User: The target is human Nidogen-1, specifically its G2 beta-barrel domain.

Target sequence: SPQRVNGKVKGRIFVGSSQVPIVFENTDLHSYVVMNHGRSYTAISTIPETVGYSLLPLAPVGGIIGWMFAVEQDGFKNGFSITGGEFTRQAEVTFVGHPGNLVIKQRFSGIDEHGHLTIDTELEGRVPQIPFGSSVHIEPYTELYHYSTSVITSSSTREYTVTEPERDGASPSRIYTYQWRQTITFQECVHDDSRPALPSTQQLSVDSVFVLYNQEEKILRYALSNSIGPVREGSPDA

Starting minibinder: MIPFSLDEALRNGDNGLGFLAFALWFFGDDLTEEDRELFKSQDFKNMTVDEFDDFMWEFMERKFQ

Expert: All structures and binding outcomes here are computed predictions rather than measurements.

User: What happens in the first round, with binder mutations Leu10 to Val, Gly28 to Gln, Val49 to Met and Glu61 to Val?

Expert: Predicted binding is slightly weaker, so the starting design stays. Leu10 originally rests against target Phe210, while the other three only graze the target. The mutant cannot be placed reliably, so contacts cannot explain the decline.

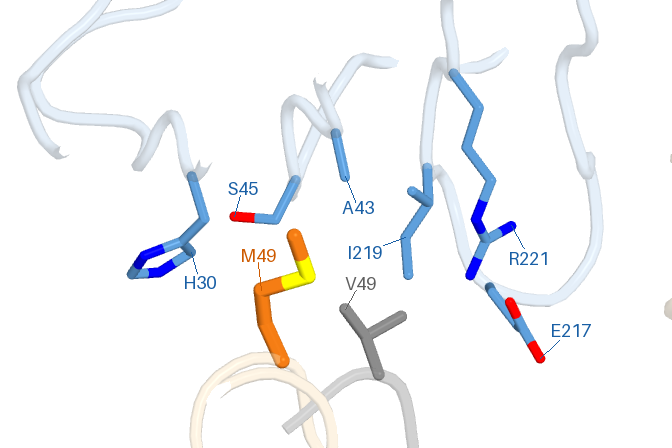
Val49 to Met near target Glu217, Ile219 and Arg221, with the old side chain gray, the new one orange and target residues blue. Throughout, dashed lines are the polar contacts of just the one model drawn; the description keeps to bonds found in a majority of the models.

User: What about Asn15 to Leu with Trp57 to Glu?

Expert: The predicted effect is slightly negative, and neither is kept. Asn15 has no stable partner, but Trp57, on helix 4, lies against target Arg4 and Tyr32. Glutamate removes that aromatic surface, though its own contacts are uncertain.

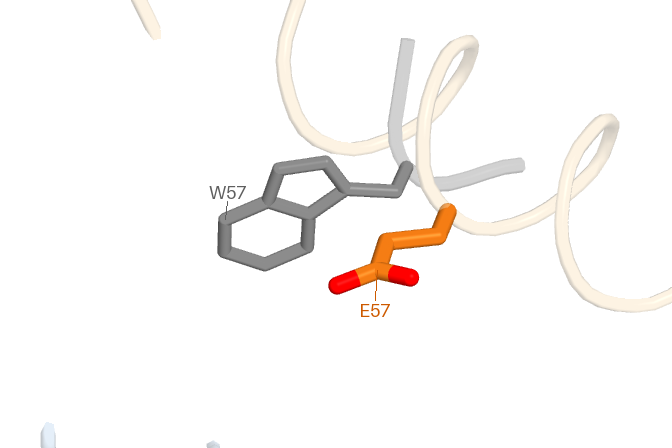
Trp57 to Glu, with the old binder overlaid on the new pose and no target residue close enough to draw.

User: And Leu10 to Gly with Trp57 to Asp?

Expert: Predicted affinity is about unchanged, so the starting design remains. Both mutations remove side chains that touch the target, but without a dependable pose it is unclear why this is tolerated.

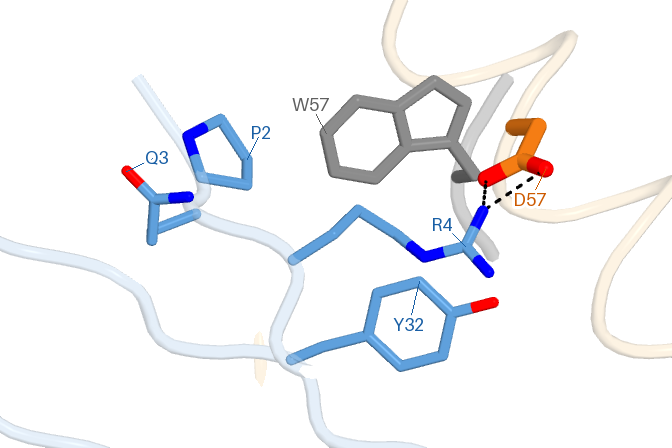
Trp57 to Asp beside target Pro2, Gln3, Arg4 and Tyr32.

User: How do Phe4 to Leu, Phe19 to Arg, Phe22 to Ile and Met60 to Ile fare?

Expert: Predicted affinity rises, making this the best design so far. Ile22, on helix 2, keeps the contact with target Tyr41, and Ile60 those with target Pro2 and Tyr32. Position 4 still lacks a partner, while Arg19 brings a like charge near target Arg221. The binder shifts, adding contacts from Phe26 to target Val33 and Met56 to target Tyr32. Compact isoleucines may let it settle better, but no mutation is tested alone.

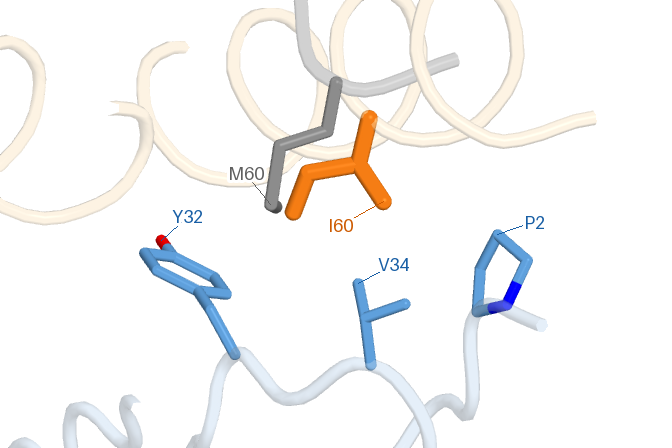
Met60 to Ile beside target Pro2, Tyr32 and Val34.

User: On that design, what do Asn15 to Leu and Trp57 to Asp do?

Expert: The pair is computed to be roughly neutral and is not kept. Leu15 loses asparagine's hydrogen bond to target Arg221. Asp57 gives up touching target Pro2 and Gln3, but both it and binder Asp53 form salt bridges with target Arg4, perhaps offsetting the losses.

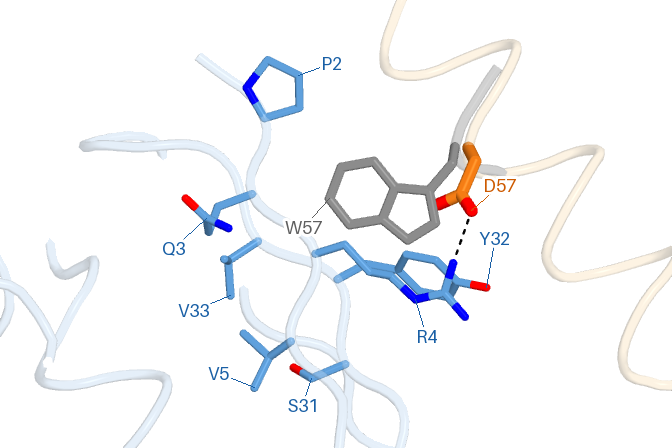
Trp57 to Asp among target Pro2, Gln3, Arg4 and Tyr32.

User: What about Leu6 to Tyr, Leu10 to Gln and Phe39 to Leu?

Expert: This variant is predicted to bind worse and is dropped. On helix 1, Tyr6 and Gln10 add hydrogen bonds to the target backbone, while position 39 stays unengaged. However, the binder moves, separating Asp7 from target Phe210, Arg11 from target Ser135 and Phe26 from target Val33. Those losses may outweigh the new bonds.

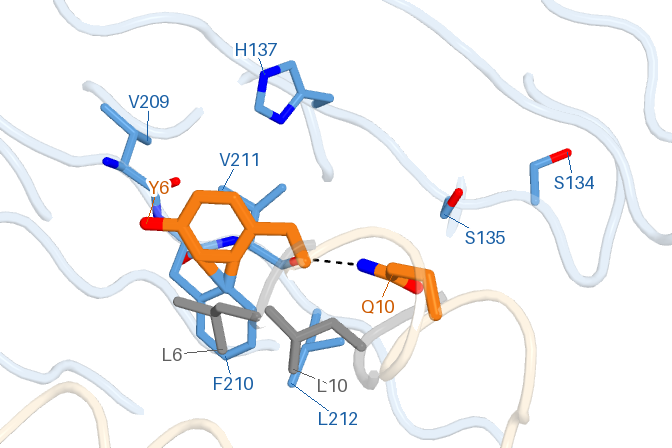
Leu10 to Gln and Leu6 to Tyr near target Ser135, Phe210 and Leu212, with the old binder overlaid on the new pose.

User: And Gly16 to Tyr, Ile22 to Phe and Lys45 to Glu?

Expert: Predicted affinity falls, so none carries forward. Positions 16 and 45 have no lasting target contact before or after. Phe22 reaches target Tyr32 as well as Tyr41, but in a different pose, suggesting that the ring changes how the binder sits.

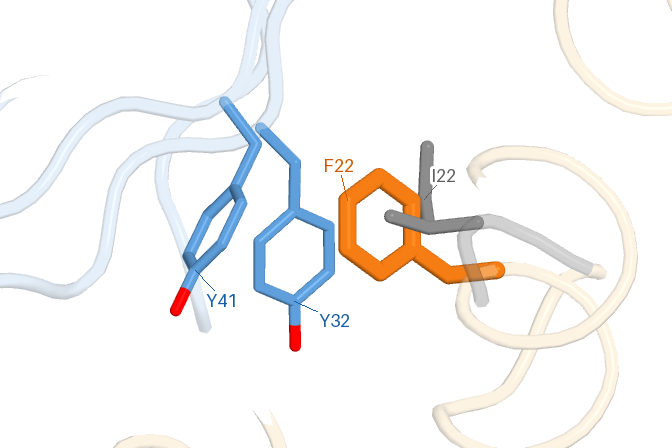
Ile22 to Phe near target Tyr32 and Tyr41, with the old binder overlaid on the new pose.

User: What comes of Leu10 to Gln, Gly18 to Gln and Phe64 to Tyr?

Expert: Predicted binding is stronger, and all three join the best design so far. Gln10 still touches target Leu212 and adds hydrogen bonds to the backbone of target Val136 and Val211. Where glycine had no partner, Gln18 meets target Leu212 and hydrogen-bonds to target Asn214 and Arg221. Tyr64 keeps target Val34 and His37 but loses Pro2.

Glutamine may suit this patch because its stem packs while its amide bonds. Still, Gln10 also appears in an earlier losing combination, so it cannot take sole credit.

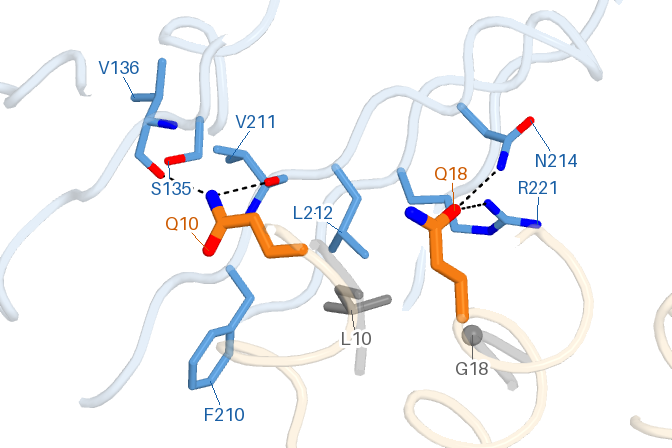
Leu10 to Gln and Gly18 to Gln with target Val136, Val211, Leu212, Asn214 and Arg221.

User: How does a round with Ala9 to Val and Trp25 to Val go?

Expert: The predicted effect is positive, and both are kept. Position 9 goes from grazing target Leu212 to no stable contact. Trp25 spans target Arg39, Phe210, Ala223 and Leu224, whereas Val25 touches only Phe210. Elsewhere, Gln10 gains target Phe210 and Arg11 bonds to target Ser135, although hydrogen bonds to target Arg221 disappear. Less bulk at position 25 may help helix 1 settle.

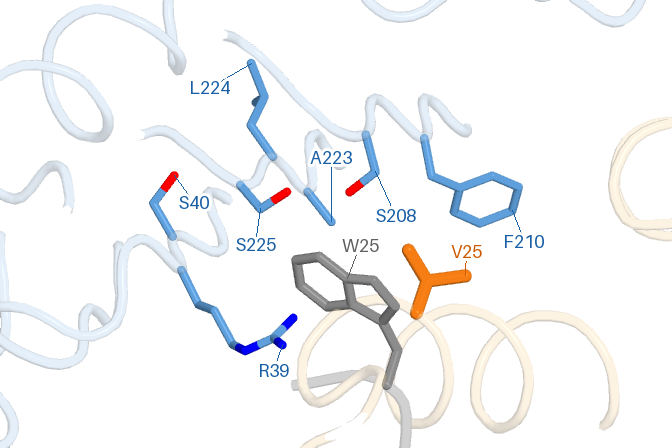
Trp25 to Val beside target Arg39, Phe210, Ala223 and Leu224.

User: What about Val25 to Ala, Val49 to Ala and Trp57 to Glu?

Expert: The set is computed to be unfavorable and is discarded. Ala25 still touches target Phe210, but Ala49 scarcely reaches valine's partners, target Glu217 and Ile219. Glu57 forms a salt bridge with target Arg4 while losing target Pro2 and Gln3. The charge pair may not repay the reduced packing.

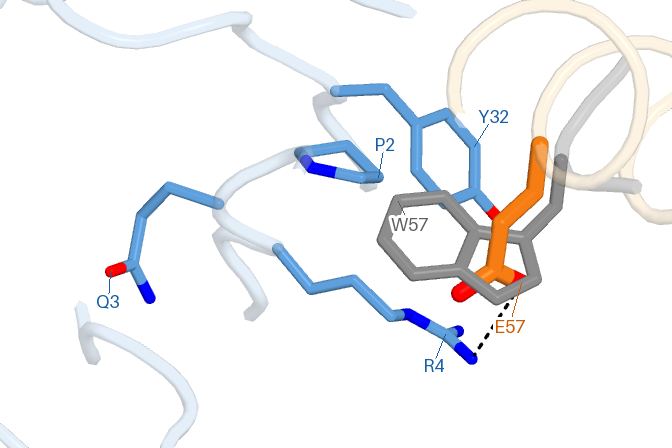
Trp57 to Glu beside target Pro2, Gln3, Arg4 and Tyr32.

User: And Gly16 to Tyr with Val25 to Ala and Trp57 to Glu?

Expert: Predicted binding is again weaker, so the best design so far stands. Tyr16 finds no partner, and Glu57 bonds to target Arg4 and Tyr32 but covers less than tryptophan. Since Val49 is intact here, suspicion falls on the shared mutations at 25 and 57, without separating them.

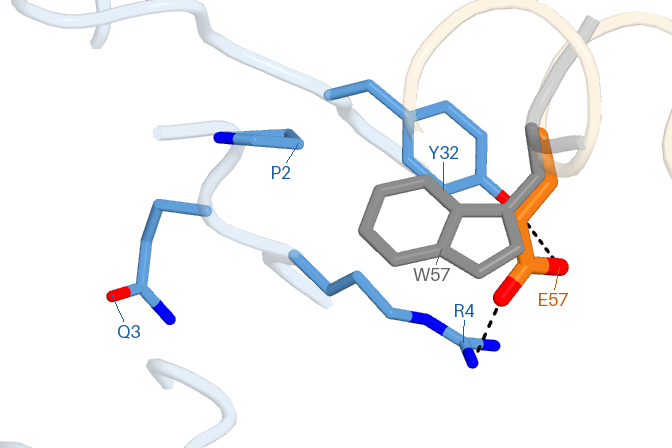
Trp57 to Glu with target Arg4 and Tyr32, alongside Pro2 and Gln3.

User: What do Gln18 to Glu, Ile22 to Phe, Val49 to Ala and Ile60 to Met give?

Expert: Predicted affinity falls sharply, and all are rejected. Glu18 retains glutamine's contacts, but Phe22 trades target Phe210 for Ala223, Ala49 loses target Ile219, and Met60 trades target Pro2 for Val34. Phenylalanine at 22 is a plausible contributor, given its earlier showing.

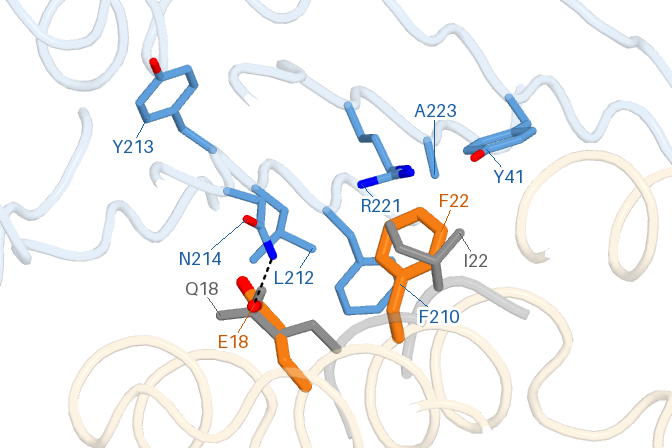
Ile22 to Phe and Gln18 to Glu among target Tyr41, Phe210, Leu212, Asn214 and Arg221.

User: How about Ile22 to Val with Phe26 to Tyr?

Expert: Predicted binding holds about level, and neither is adopted. Val22 loses target Leu212 but keeps Tyr41, Phe210 and Arg221. Tyr26 preserves the ring's packing against target Arg39, Ser40 and Tyr41, adding a hydrogen bond to the backbone of target Tyr32. Both may be tolerated, or their effects may cancel.

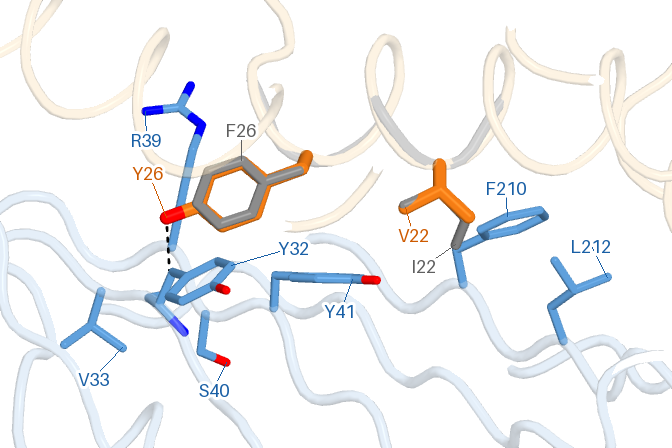
Phe26 to Tyr and Ile22 to Val near target Tyr32, Arg39, Tyr41 and Phe210.

User: And Asn15 to Leu, Val25 to Asn and Lys45 to Gly?

Expert: The predicted effect is negative, so these are left behind. Leu15 cannot make asparagine's hydrogen bonds to target Asn214 and Glu217, and Asn25 puts a polar amide against target Phe210. Either could be costly. Position 45 remains unengaged.

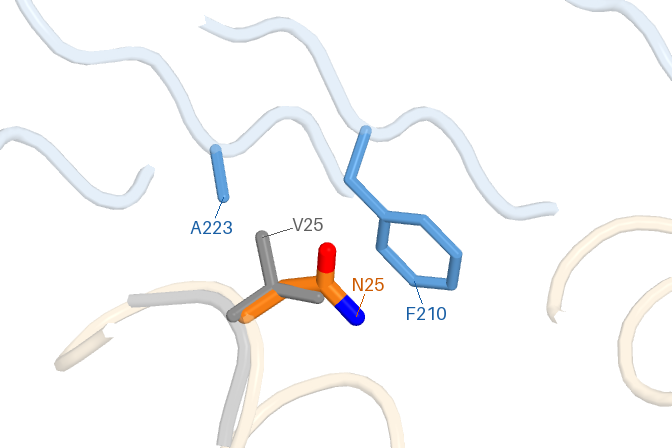
Val25 to Asn beside target Phe210 and Ala223.

User: What happens with Arg11 to Leu, Arg19 to Tyr, Val25 to Phe and Ile60 to Leu?

Expert: The variant is predicted to bind far worse and is dropped. Leu11 loses the hydrogen bond to target Ser135, and Tyr19 replaces a salt bridge to target Glu217 with a hydrogen bond. Leu60 keeps the same partners. Phe25 touches more of the target, but binder Asp30 loses its salt bridge with target Arg39. Lost polar links and added bulk may both contribute.

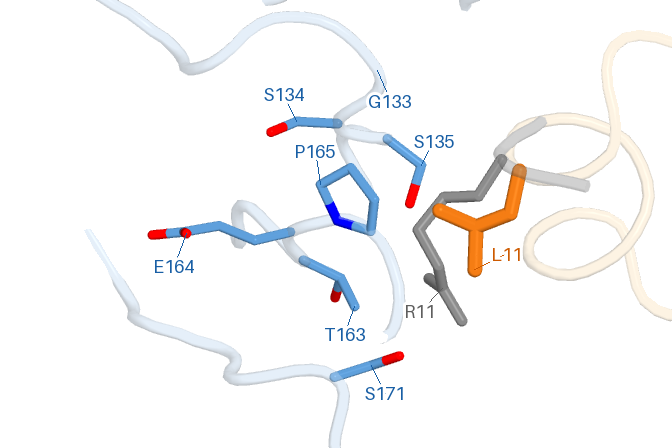
Arg11 to Leu near target Ser134, Ser135 and Thr163.

User: What about Arg19 to Tyr, Ile22 to Phe, Asp29 to Ser and Val49 to Ala?

Expert: This is computed to be strongly unfavorable, and nothing is kept. The binder sits differently: Tyr19 loses target Glu217, which Ser29 now bonds, and Ala49 moves to target His37. Phe22 leaves target Phe210 and Leu212 for Tyr32 and Val34. The new contacts apparently make a poor substitute for the old arrangement.

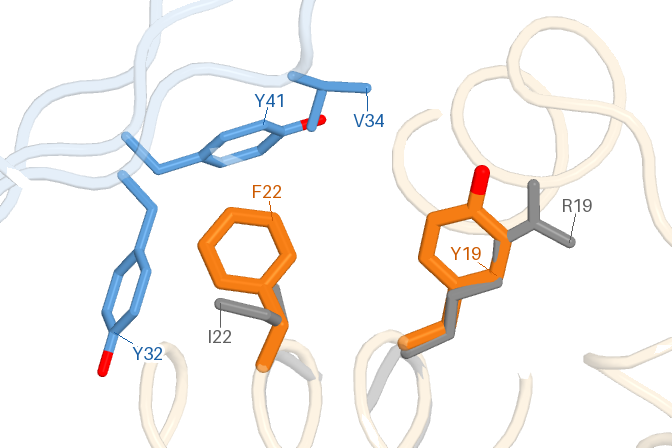
Ile22 to Phe and Arg19 to Tyr with target Tyr32, Val34 and Tyr41, the old binder overlaid on the new pose.

User: And Leu6 to Tyr, Arg19 to Tyr, Glu58 to Asp and Ile60 to Met?

Expert: Predicted affinity hardly moves, so the best design so far stays. Positions 6 and 60 keep their partners, 58 has none, and Tyr19 hydrogen-bonds to target Glu217. This suggests that neither Tyr19 nor Met60 alone explains the earlier large declines.

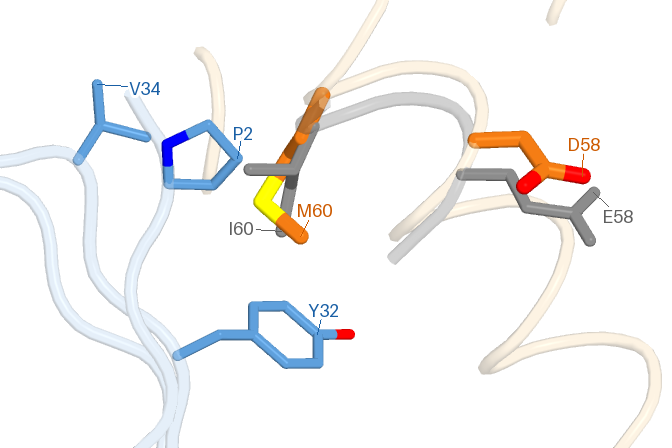
Ile60 to Met and Glu58 to Asp with target Pro2, Tyr32 and Val34.

User: What do Val25 to Asn and Glu61 to Gln do?

Expert: Predicted binding is weaker, and both are discarded. Position 61 only brushes target Pro2 either way. Asn25 still meets target Phe210, but Gln10 loses that ring and Asn15 loses its bond to target Glu217. A polar group on a hydrophobic patch is the likelier cause.

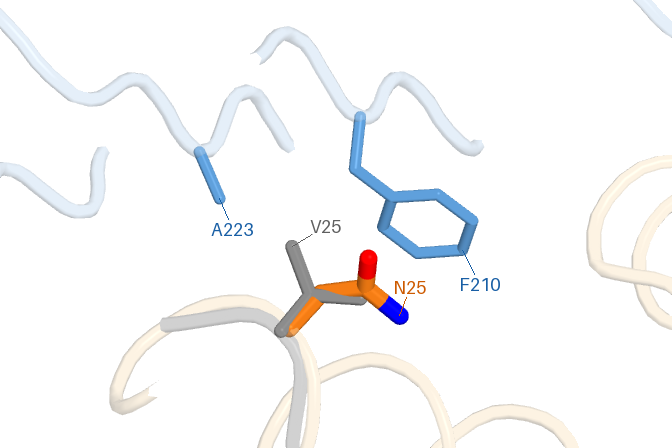
Val25 to Asn with target Phe210 and Ala223.

User: Which design comes out best overall?

Expert: The design from round nine, predicted to bind far better than the start, with moderate confidence in its interface. It carries Leu4, Val9, Gln10, Gln18, Arg19, Ile22, Val25, Ile60 and Tyr64.

Its sequence: MIPLSLDEVQRNGDNGLQRLAIALVFFGDDLTEEDRELFKSQDFKNMTVDEFDDFMWEFIERKYQ

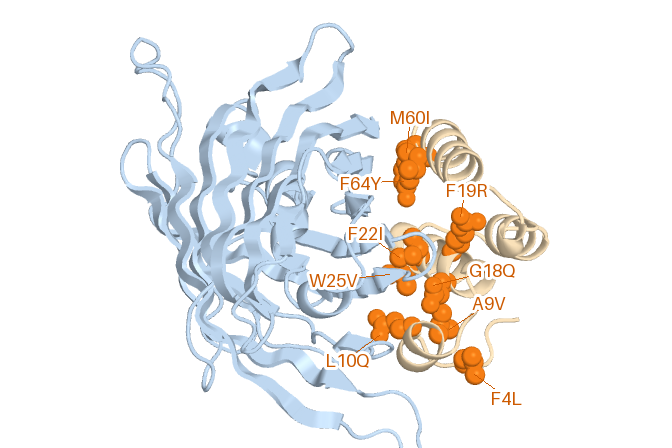
The whole final complex, target pale blue and binder pale orange, with side chains that differ from the start as orange spheres.

User: What does this target want from a binder?

Expert: Since mutations come in groups, each preference is an inference. The predictions favor compact, branched hydrophobic side chains on helix 2: Ile22, or perhaps valine, against target Tyr41 and Phe210, and Val25 against target Phe210. Beside them, an aromatic ring at 26 covers target Arg39 through Tyr41.

Around that core, they favor polar partners: Gln10 for the target backbone, Arg11 for target Ser135, Asn15 and Gln18 for target Asn214, and Asp30 for target Arg39. Helix 4 supplies nonpolar packing, with Val49 on target Ile219, and Trp57 and Ile60 on target Pro2 and Tyr32, although aspartate at 57 appears tolerated in earlier designs.

The predictions disfavor combinations with phenylalanine at 22, alanine at 49, glutamate at 57, or an aromatic, polar or very small side chain at 25.